# Designing a minibinder against a DUF4351 domain-containing protein

The target is a DUF4351 domain-containing protein from Candidatus Kentron sp. FW.

Target sequence: MQQGMQRGLERGLEKGLEKGRLEGKAEEAVAILERLLVKRFGPLGEGTKKRLKLATLEQLDYWSDRILDASTIDTIFEEH

Starting binder sequence: MSKAIKKILKKMEKELASKPMTLDETYDILRRAWEEVKEAAEEELDEEEEAEELEEAELKFLIYLLKEVIRAQRKESQ

Predicted complex (target, then binder):
Amino acid sequence: MQQGMQRGLERGLEKGLEKGRLEGKAEEAVAILERLLVKRFGPLGEGTKKRLKLATLEQLDYWSDRILDASTIDTIFEEH
Amino acid sequence: MSKAIKKILKKMEKELASKPMTLDETYDILRRAWEEVKEAAEEELDEEEEAEELEEAELKFLIYLLKEVIRAQRKESQ
């Protein structure tokens, strides 16, 4: 039966929610934010990827508010 | 952005704002809106315009999902 292959063709966003892997974990928030940054600014450097993996939920929330308005990726990570 | 796509996104935003939701409910709303946006873009836009508008729409969808995941995680942490 070809059901397993159809699941492999599903988009990553749908797959995560369908399998219940998006349980509100910080890891899922990091993955989503990384995807947003790649879409907006292109491939990320290793330093940026490490920063995202070490982020707190408070940092992720703060950065998510700045994505659409930021002109550069560094602007998102600036502290006030 | 095309008028049809803007209308779809606005409808999605109203649904998301209408009440507190689970992650599953949020995903369903986002998934349905995304399918409508793809269909409208394919029907109304040329290849270059389609790519640009889908990129912008996906950014909005991911931001909504990100905010909901963060909110759910904070709730579980308390």

Every structure and every verdict on binding here comes from computation rather than measurement.

1. Problem: With the starting binder as the template, what does Glu58Asp in helix 3 do? Solution: The calculation has no real preference. The shorter acid keeps the salt bridge to target Lys39, suggesting that either length serves. The template changes only when a mutant is favored, so Glu58 stays.

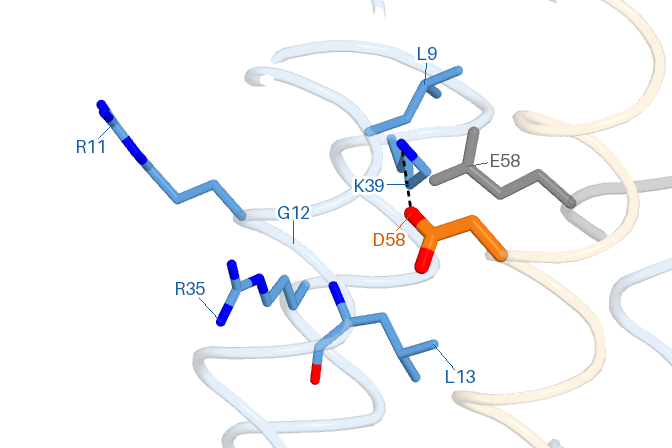
Glu58Asp is shown with the old side chain gray, the new one orange, and target residues including Arg35 and Lys39 blue. Throughout, dashed lines are the polar contacts of just the one model drawn; the text goes by what most predictions agree on, which may be fewer bonds.

2. Problem: How does the loop replacement Asp46Ser fare? Solution: It comes out about level with the template. Neither side chain makes a lasting contact with the target, which probably explains the indifference.

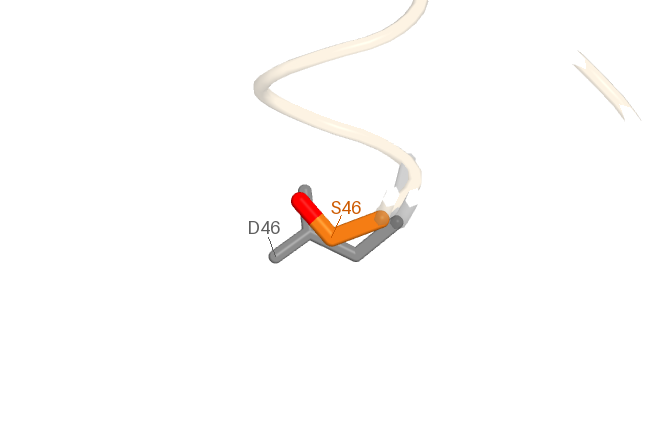
Asp46Ser is shown with the old binder laid onto the new pose and no target residue near enough to draw.

3. Problem: What follows from reversing a charge in helix 2 with Asp24Lys? Solution: The assessment hardly moves. The binder sits somewhat differently, but neither the acid nor the lysine steadily engages the target.

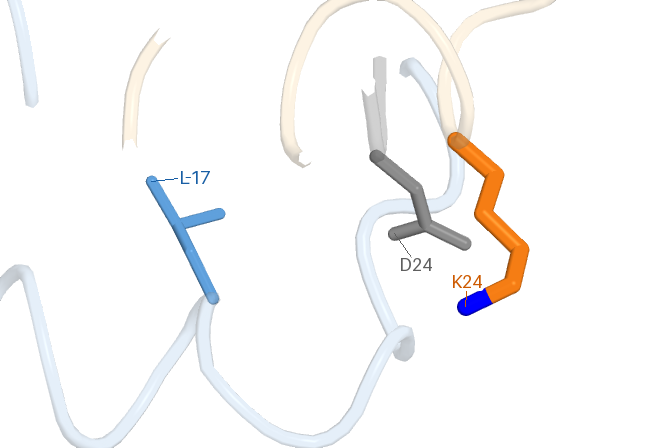
Asp24Lys is shown with target Leu17.

4. Problem: What is the effect of Ile70His in helix 3? Solution: The calculation strongly disfavors it. Ile70 rests against target Leu60 and Asp61, whereas the mutant cannot be placed reliably. A polar ring seems a poor substitute for a branched hydrocarbon here.

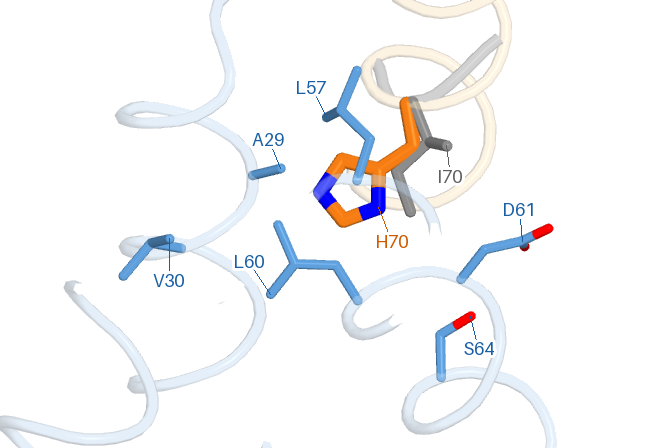
Ile70His, laid onto the earlier pose, is shown with target residues including Leu57, Leu60 and Asp61.

5. Problem: What happens when Arg31Gly removes a side chain from helix 2? Solution: The mutant is neither favored nor disfavored. Arg31 only grazes target Glu14, so there is little to lose. As the pose shifts, binder Glu76 gains a salt bridge to target Lys25 and binder Val69 leaves target Gly24.

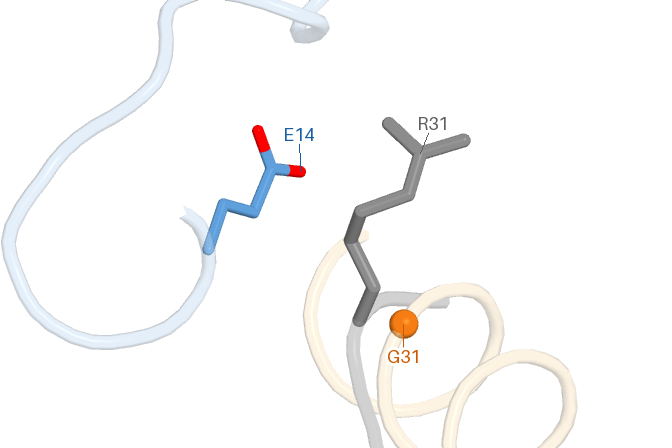
Arg31Gly is shown with target Glu14.

6. Problem: How does Tyr27Leu + Glu55Asp + Glu58Leu, spanning helices 2 and 3, compare? Solution: It is disfavored, and no dependable pose emerges. In the template, Tyr27 touches target Leu17, while Glu55 brushes target Lys39 and Glu58 pairs with its charge. Leucine cannot make that salt bridge, a plausible cost, although no replacement is isolated.

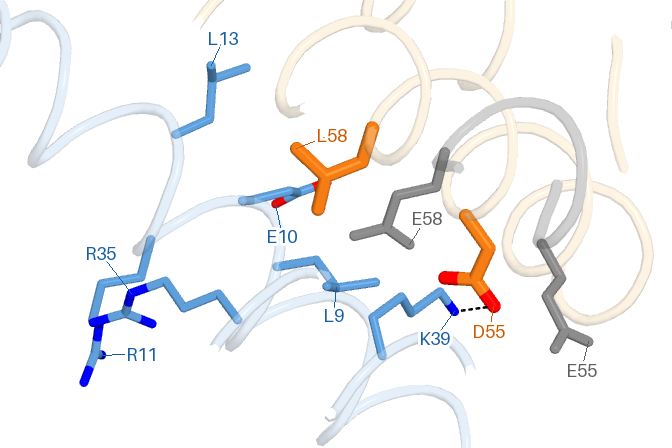
Glu58Leu + Glu55Asp is shown with target residues including Arg35 and Lys39.

7. Problem: What about Leu23Lys + Leu65Gln + Glu76Pro, in the same helices? Solution: The result is roughly a tie. Binder position 23 trades contact with target Glu23 for a salt bridge to target Glu28. Gln65 still lies against target Leu17 and Ile32, and Pro76 gives up only a faint touch. Binder Val69 and Arg74 lose some packing, so gains and losses may cancel.

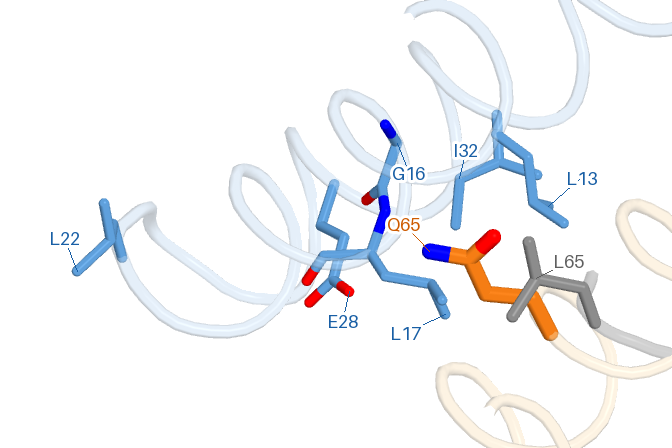
Leu65Gln is shown with target residues including Leu17 and Ile32.

8. Problem: How is Leu62Val in helix 3 judged? Solution: It is disfavored by the calculation. Valine still meets target Leu36, but binder Lys67 loses its hydrogen bond to target Ser64. The shorter, beta-branched side chain may seat the helix less well.

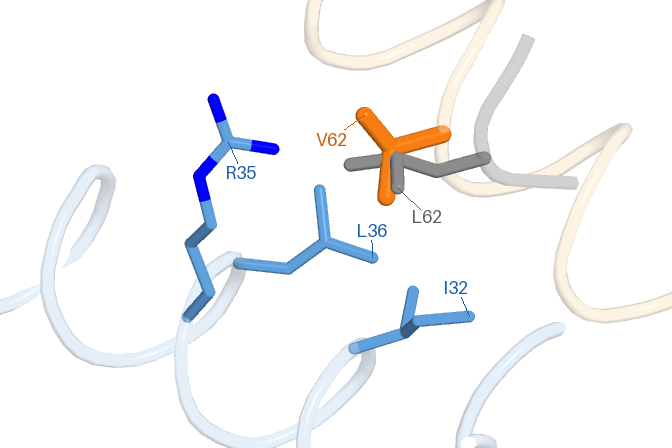
Leu62Val is shown with target Ile32, Arg35 and Leu36, the old binder laid onto the new pose.

9. Problem: What does Tyr27Arg in helix 2 do? Solution: The calculation favors it, and it becomes the template. Tyrosine leans on target Leu17; arginine keeps that contact, hydrogen-bonds to its backbone and reaches target Glu18 and Lys19. A long, flexible donor appears to suit this stretch. Binder Trp34 and Lys38 also gain, respectively, a hydrogen bond and a salt bridge to target Glu14.

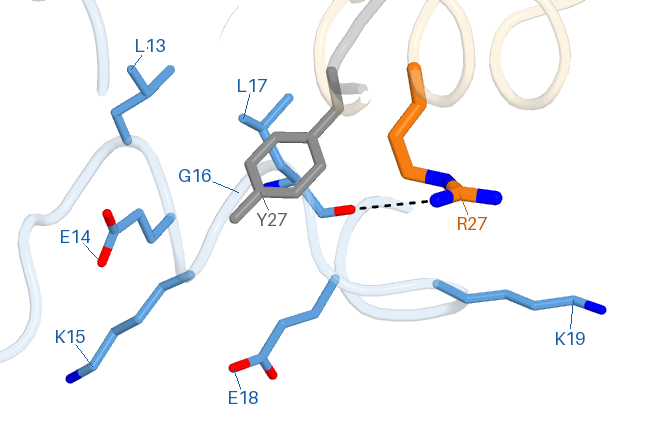
Tyr27Arg is shown with target residues including Leu17, Glu18 and Lys19.

10. Problem: How does Arg31Gly + Phe61Leu + Val69Met, across helices 2 and 3, fare? Solution: It is heavily disfavored. Gly31 nearly lets go of target Leu17, Leu61 stays on target Leu13, and Met69 exchanges target Gly24 for Ile32. Binder Arg27 loses its backbone hydrogen bond, and binder Glu58 its salt bridge to target Arg35. Methionine may crowd the site, but Arg31Gly, harmless earlier, now also removes real packing.

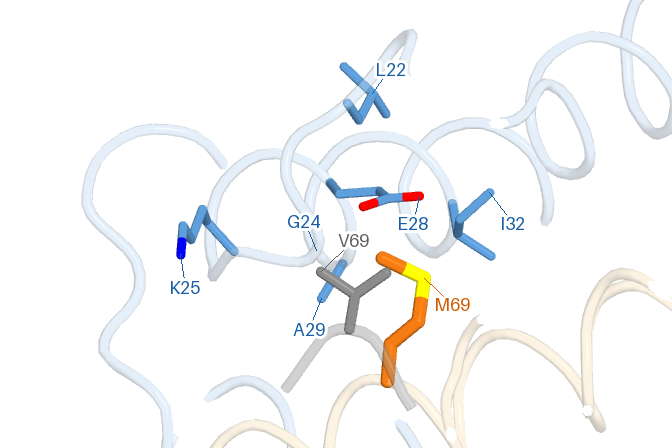
Val69Met is shown with target residues including Gly24, Glu28, Ala29 and Ile32.

11. Problem: What comes of Trp34His in helix 2? Solution: The calculation disfavors the change. Tryptophan covers target Arg11, Leu13 and Leu17 and hydrogen-bonds to Glu14, while histidine retains only Leu13. The salt bridge from binder Lys38 to target Glu14 also goes. The smaller ring apparently cannot span this patch, and new helix 3 contacts do not compensate.

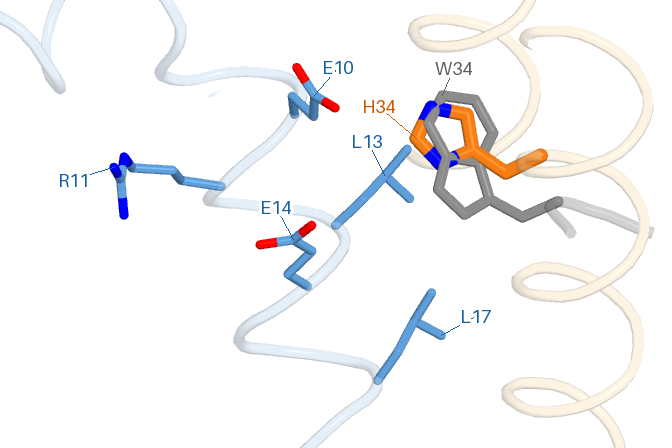
Trp34His is shown with target residues including Arg11, Leu13, Glu14 and Leu17.

12. Problem: How does Lys67Met in helix 3 compare? Solution: It is disfavored by a wide margin. Lysine forms salt bridges with target Asp61 and Asp65 and a hydrogen bond with Ser64; methionine holds no stable contact. Since the side chains are similar in size, the charged tip is probably what this acidic patch needs.

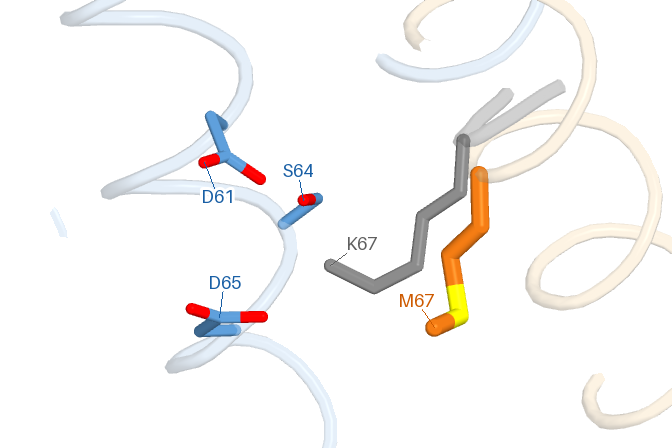
Lys67Met is shown with target Asp61, Ser64 and Asp65.

13. Problem: What is the verdict on Leu65Met in helix 3? Solution: It is on a par with the template, which is retained. Methionine keeps target Gly16, Leu22 and Ile32 and adds Leu13 and Leu17, while binder Trp34 loses target Leu17. The broader reach may largely redistribute packing.

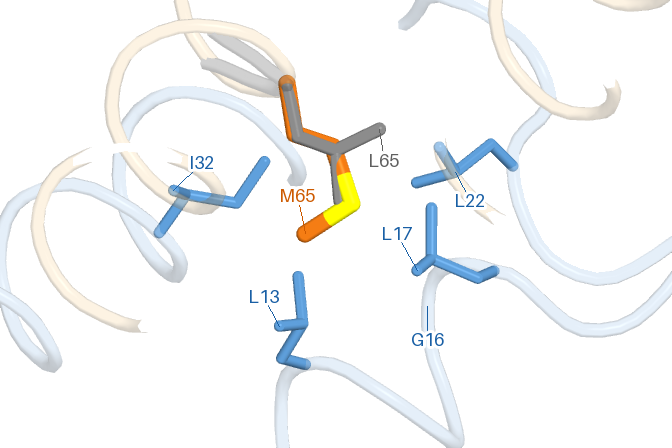
Leu65Met is shown with target Leu13, Gly16, Leu17, Leu22 and Ile32.

14. Problem: What does Phe61Ala + Leu65Phe + Leu66Glu do in helix 3? Solution: The calculation strongly disfavors it. The binder shifts, Ala61 leaves target Leu13, and Phe65 lies against target Leu13, Leu17 and Ile32. Glu66 remains by target Ala29 and Ile32 but trades Leu33 and Ser64 for Leu36. A charge in such nonpolar surroundings is a likely penalty, though the other replacements may contribute.

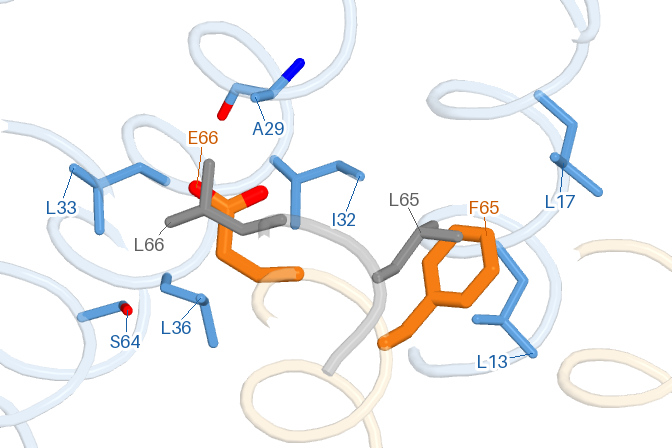
Leu66Glu + Leu65Phe is shown with target residues including Ala29, Ile32, Leu33 and Leu36.

15. Problem: What about Phe61Leu + Ile63Lys + Gln73Ile, also in helix 3? Solution: This mutant is favored, and all its replacements enter the template. Leu61 releases target Leu13, and Lys63 keeps target Ile67 and Leu68 but not Leu36. Ile73 stays against target Lys25, Ala26 and Leu57, without the earlier backbone hydrogen bond to Gly24. Binder Val69 and Ala72 now meet target Lys25, and binder Arg27 switches to a salt bridge with target Glu28. Snugger nonpolar packing near the helix end may help, but the credit cannot be divided.

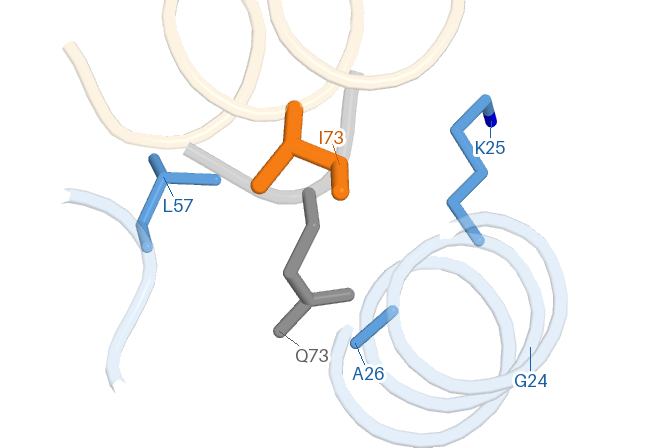
Gln73Ile is shown with target Gly24, Lys25, Ala26 and Leu57.

16. Problem: How is Arg27Tyr + Leu59Gln + Ile73Asn, in helices 2 and 3, judged? Solution: The calculation disfavors it. In a shifted pose, Tyr27 contacts target Leu17 and hydrogen-bonds to its backbone, but the salt bridge to target Glu28 is gone. Gln59 trades packing against target Lys39 and Arg40 for contact with Leu36 and a hydrogen bond to Arg40. Asn73 bonds to the backbone of target Gly24 but leaves Ala26. The new hydrogen bonds seem not to repay the losses.

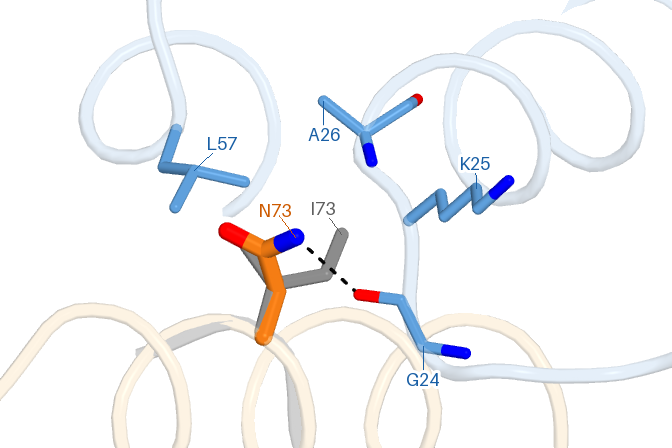
Ile73Asn is shown with target Gly24, Lys25, Ala26 and Leu57, the old binder laid onto the new pose.

17. Problem: What follows from Arg27Tyr + Lys60Val + Lys63Leu in those helices? Solution: The combination is disfavored. Tyr27 meets target Leu13 instead of pairing with Glu28, Val60 drops a marginal touch on target Leu68, and Leu63 exchanges target Ile67 for Leu36 and Ser64. Binder Lys67 also loses its salt bridge to target Asp61, so lost charge pairing may outweigh the added packing.

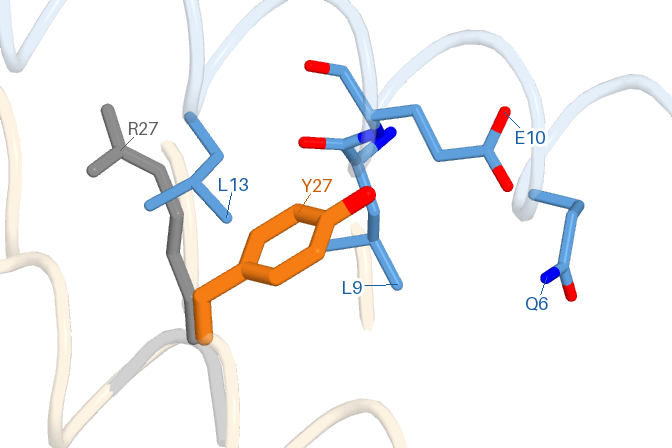
Arg27Tyr is shown with target residues including Leu9 and Leu13, the old binder laid onto the new pose.

18. Problem: How does Arg27Ile + Leu65Ile + Ala72Glu, again in helices 2 and 3, fare? Solution: It is sharply disfavored by the calculation. Ile27 lies on target Leu13 and Leu17 and cannot form the bridge to Glu28. Ile65 only skims target Ile32, while Glu72 touches target Lys25 as alanine does. Binder Val69 parts from target Glu28. A looser hold on this target helix is a possible cause, with no single replacement shown responsible.

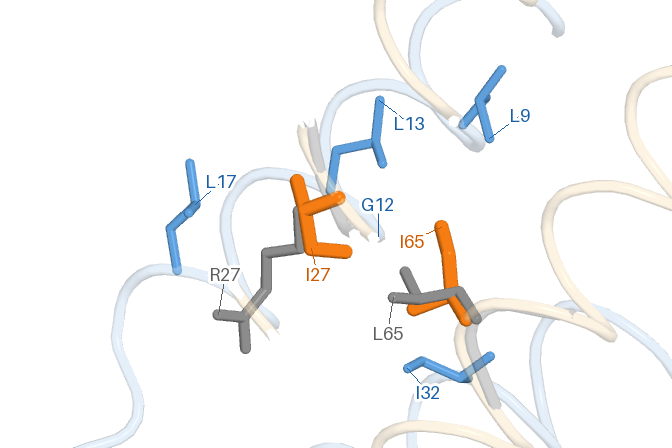
Arg27Ile + Leu65Ile is shown with target residues including Leu13, Leu17 and Ile32, the old binder laid onto the new pose.

The best design is mutant 15, carrying Tyr27Arg + Phe61Leu + Ile63Lys + Gln73Ile. The calculation strongly favors it over the start, and its interface is predicted with moderate confidence.

Final sequence: MSKAIKKILKKMEKELASKPMTLDETRDILRRAWEEVKEAAEEELDEEEEAEELEEAELKLLKYLLKEVIRAIRKESQ

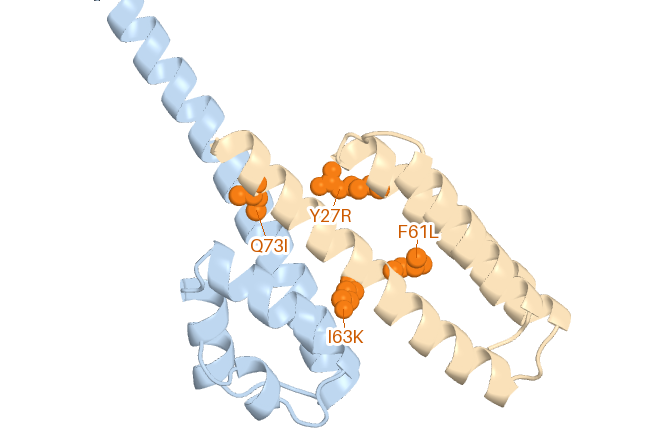
The final complex is shown with the target pale blue, the binder pale orange and the side chains that differ from the start as orange spheres.

The predictions favor a binder whose helix 3 presents a nonpolar face bordered by charges. Binder Leu62, Leu66, Val69 and Ile70 cover target Ala29, Ile32, Leu33, Leu36, Leu57 and Leu60, and binder Leu59 and Ile73 extend that face. Binder Lys67 and Arg74 supply positive charge to target Asp61, with the lysine also reaching Asp65. Binder Glu55 and Glu58 supply negative charge around target Arg35 and Lys39. In helix 2, arginine is preferred at position 27, and tryptophan is preferred to histidine at 34, although Trp34 is outside the final interface.

The clearest things to avoid in the binder are histidine at 70, an uncharged methionine at 67 and valine at 62. An acid at 66, methionine at 69 and polar side chains at 59 and 73 are suspect, but only from combined replacements. Binder positions 24 and 46 tolerate the changes tried, and 65 accepts methionine. Extra contacts alone do not ensure better predicted binding: the calculation tends to favor designs that keep both the nonpolar face and its neighboring salt bridges.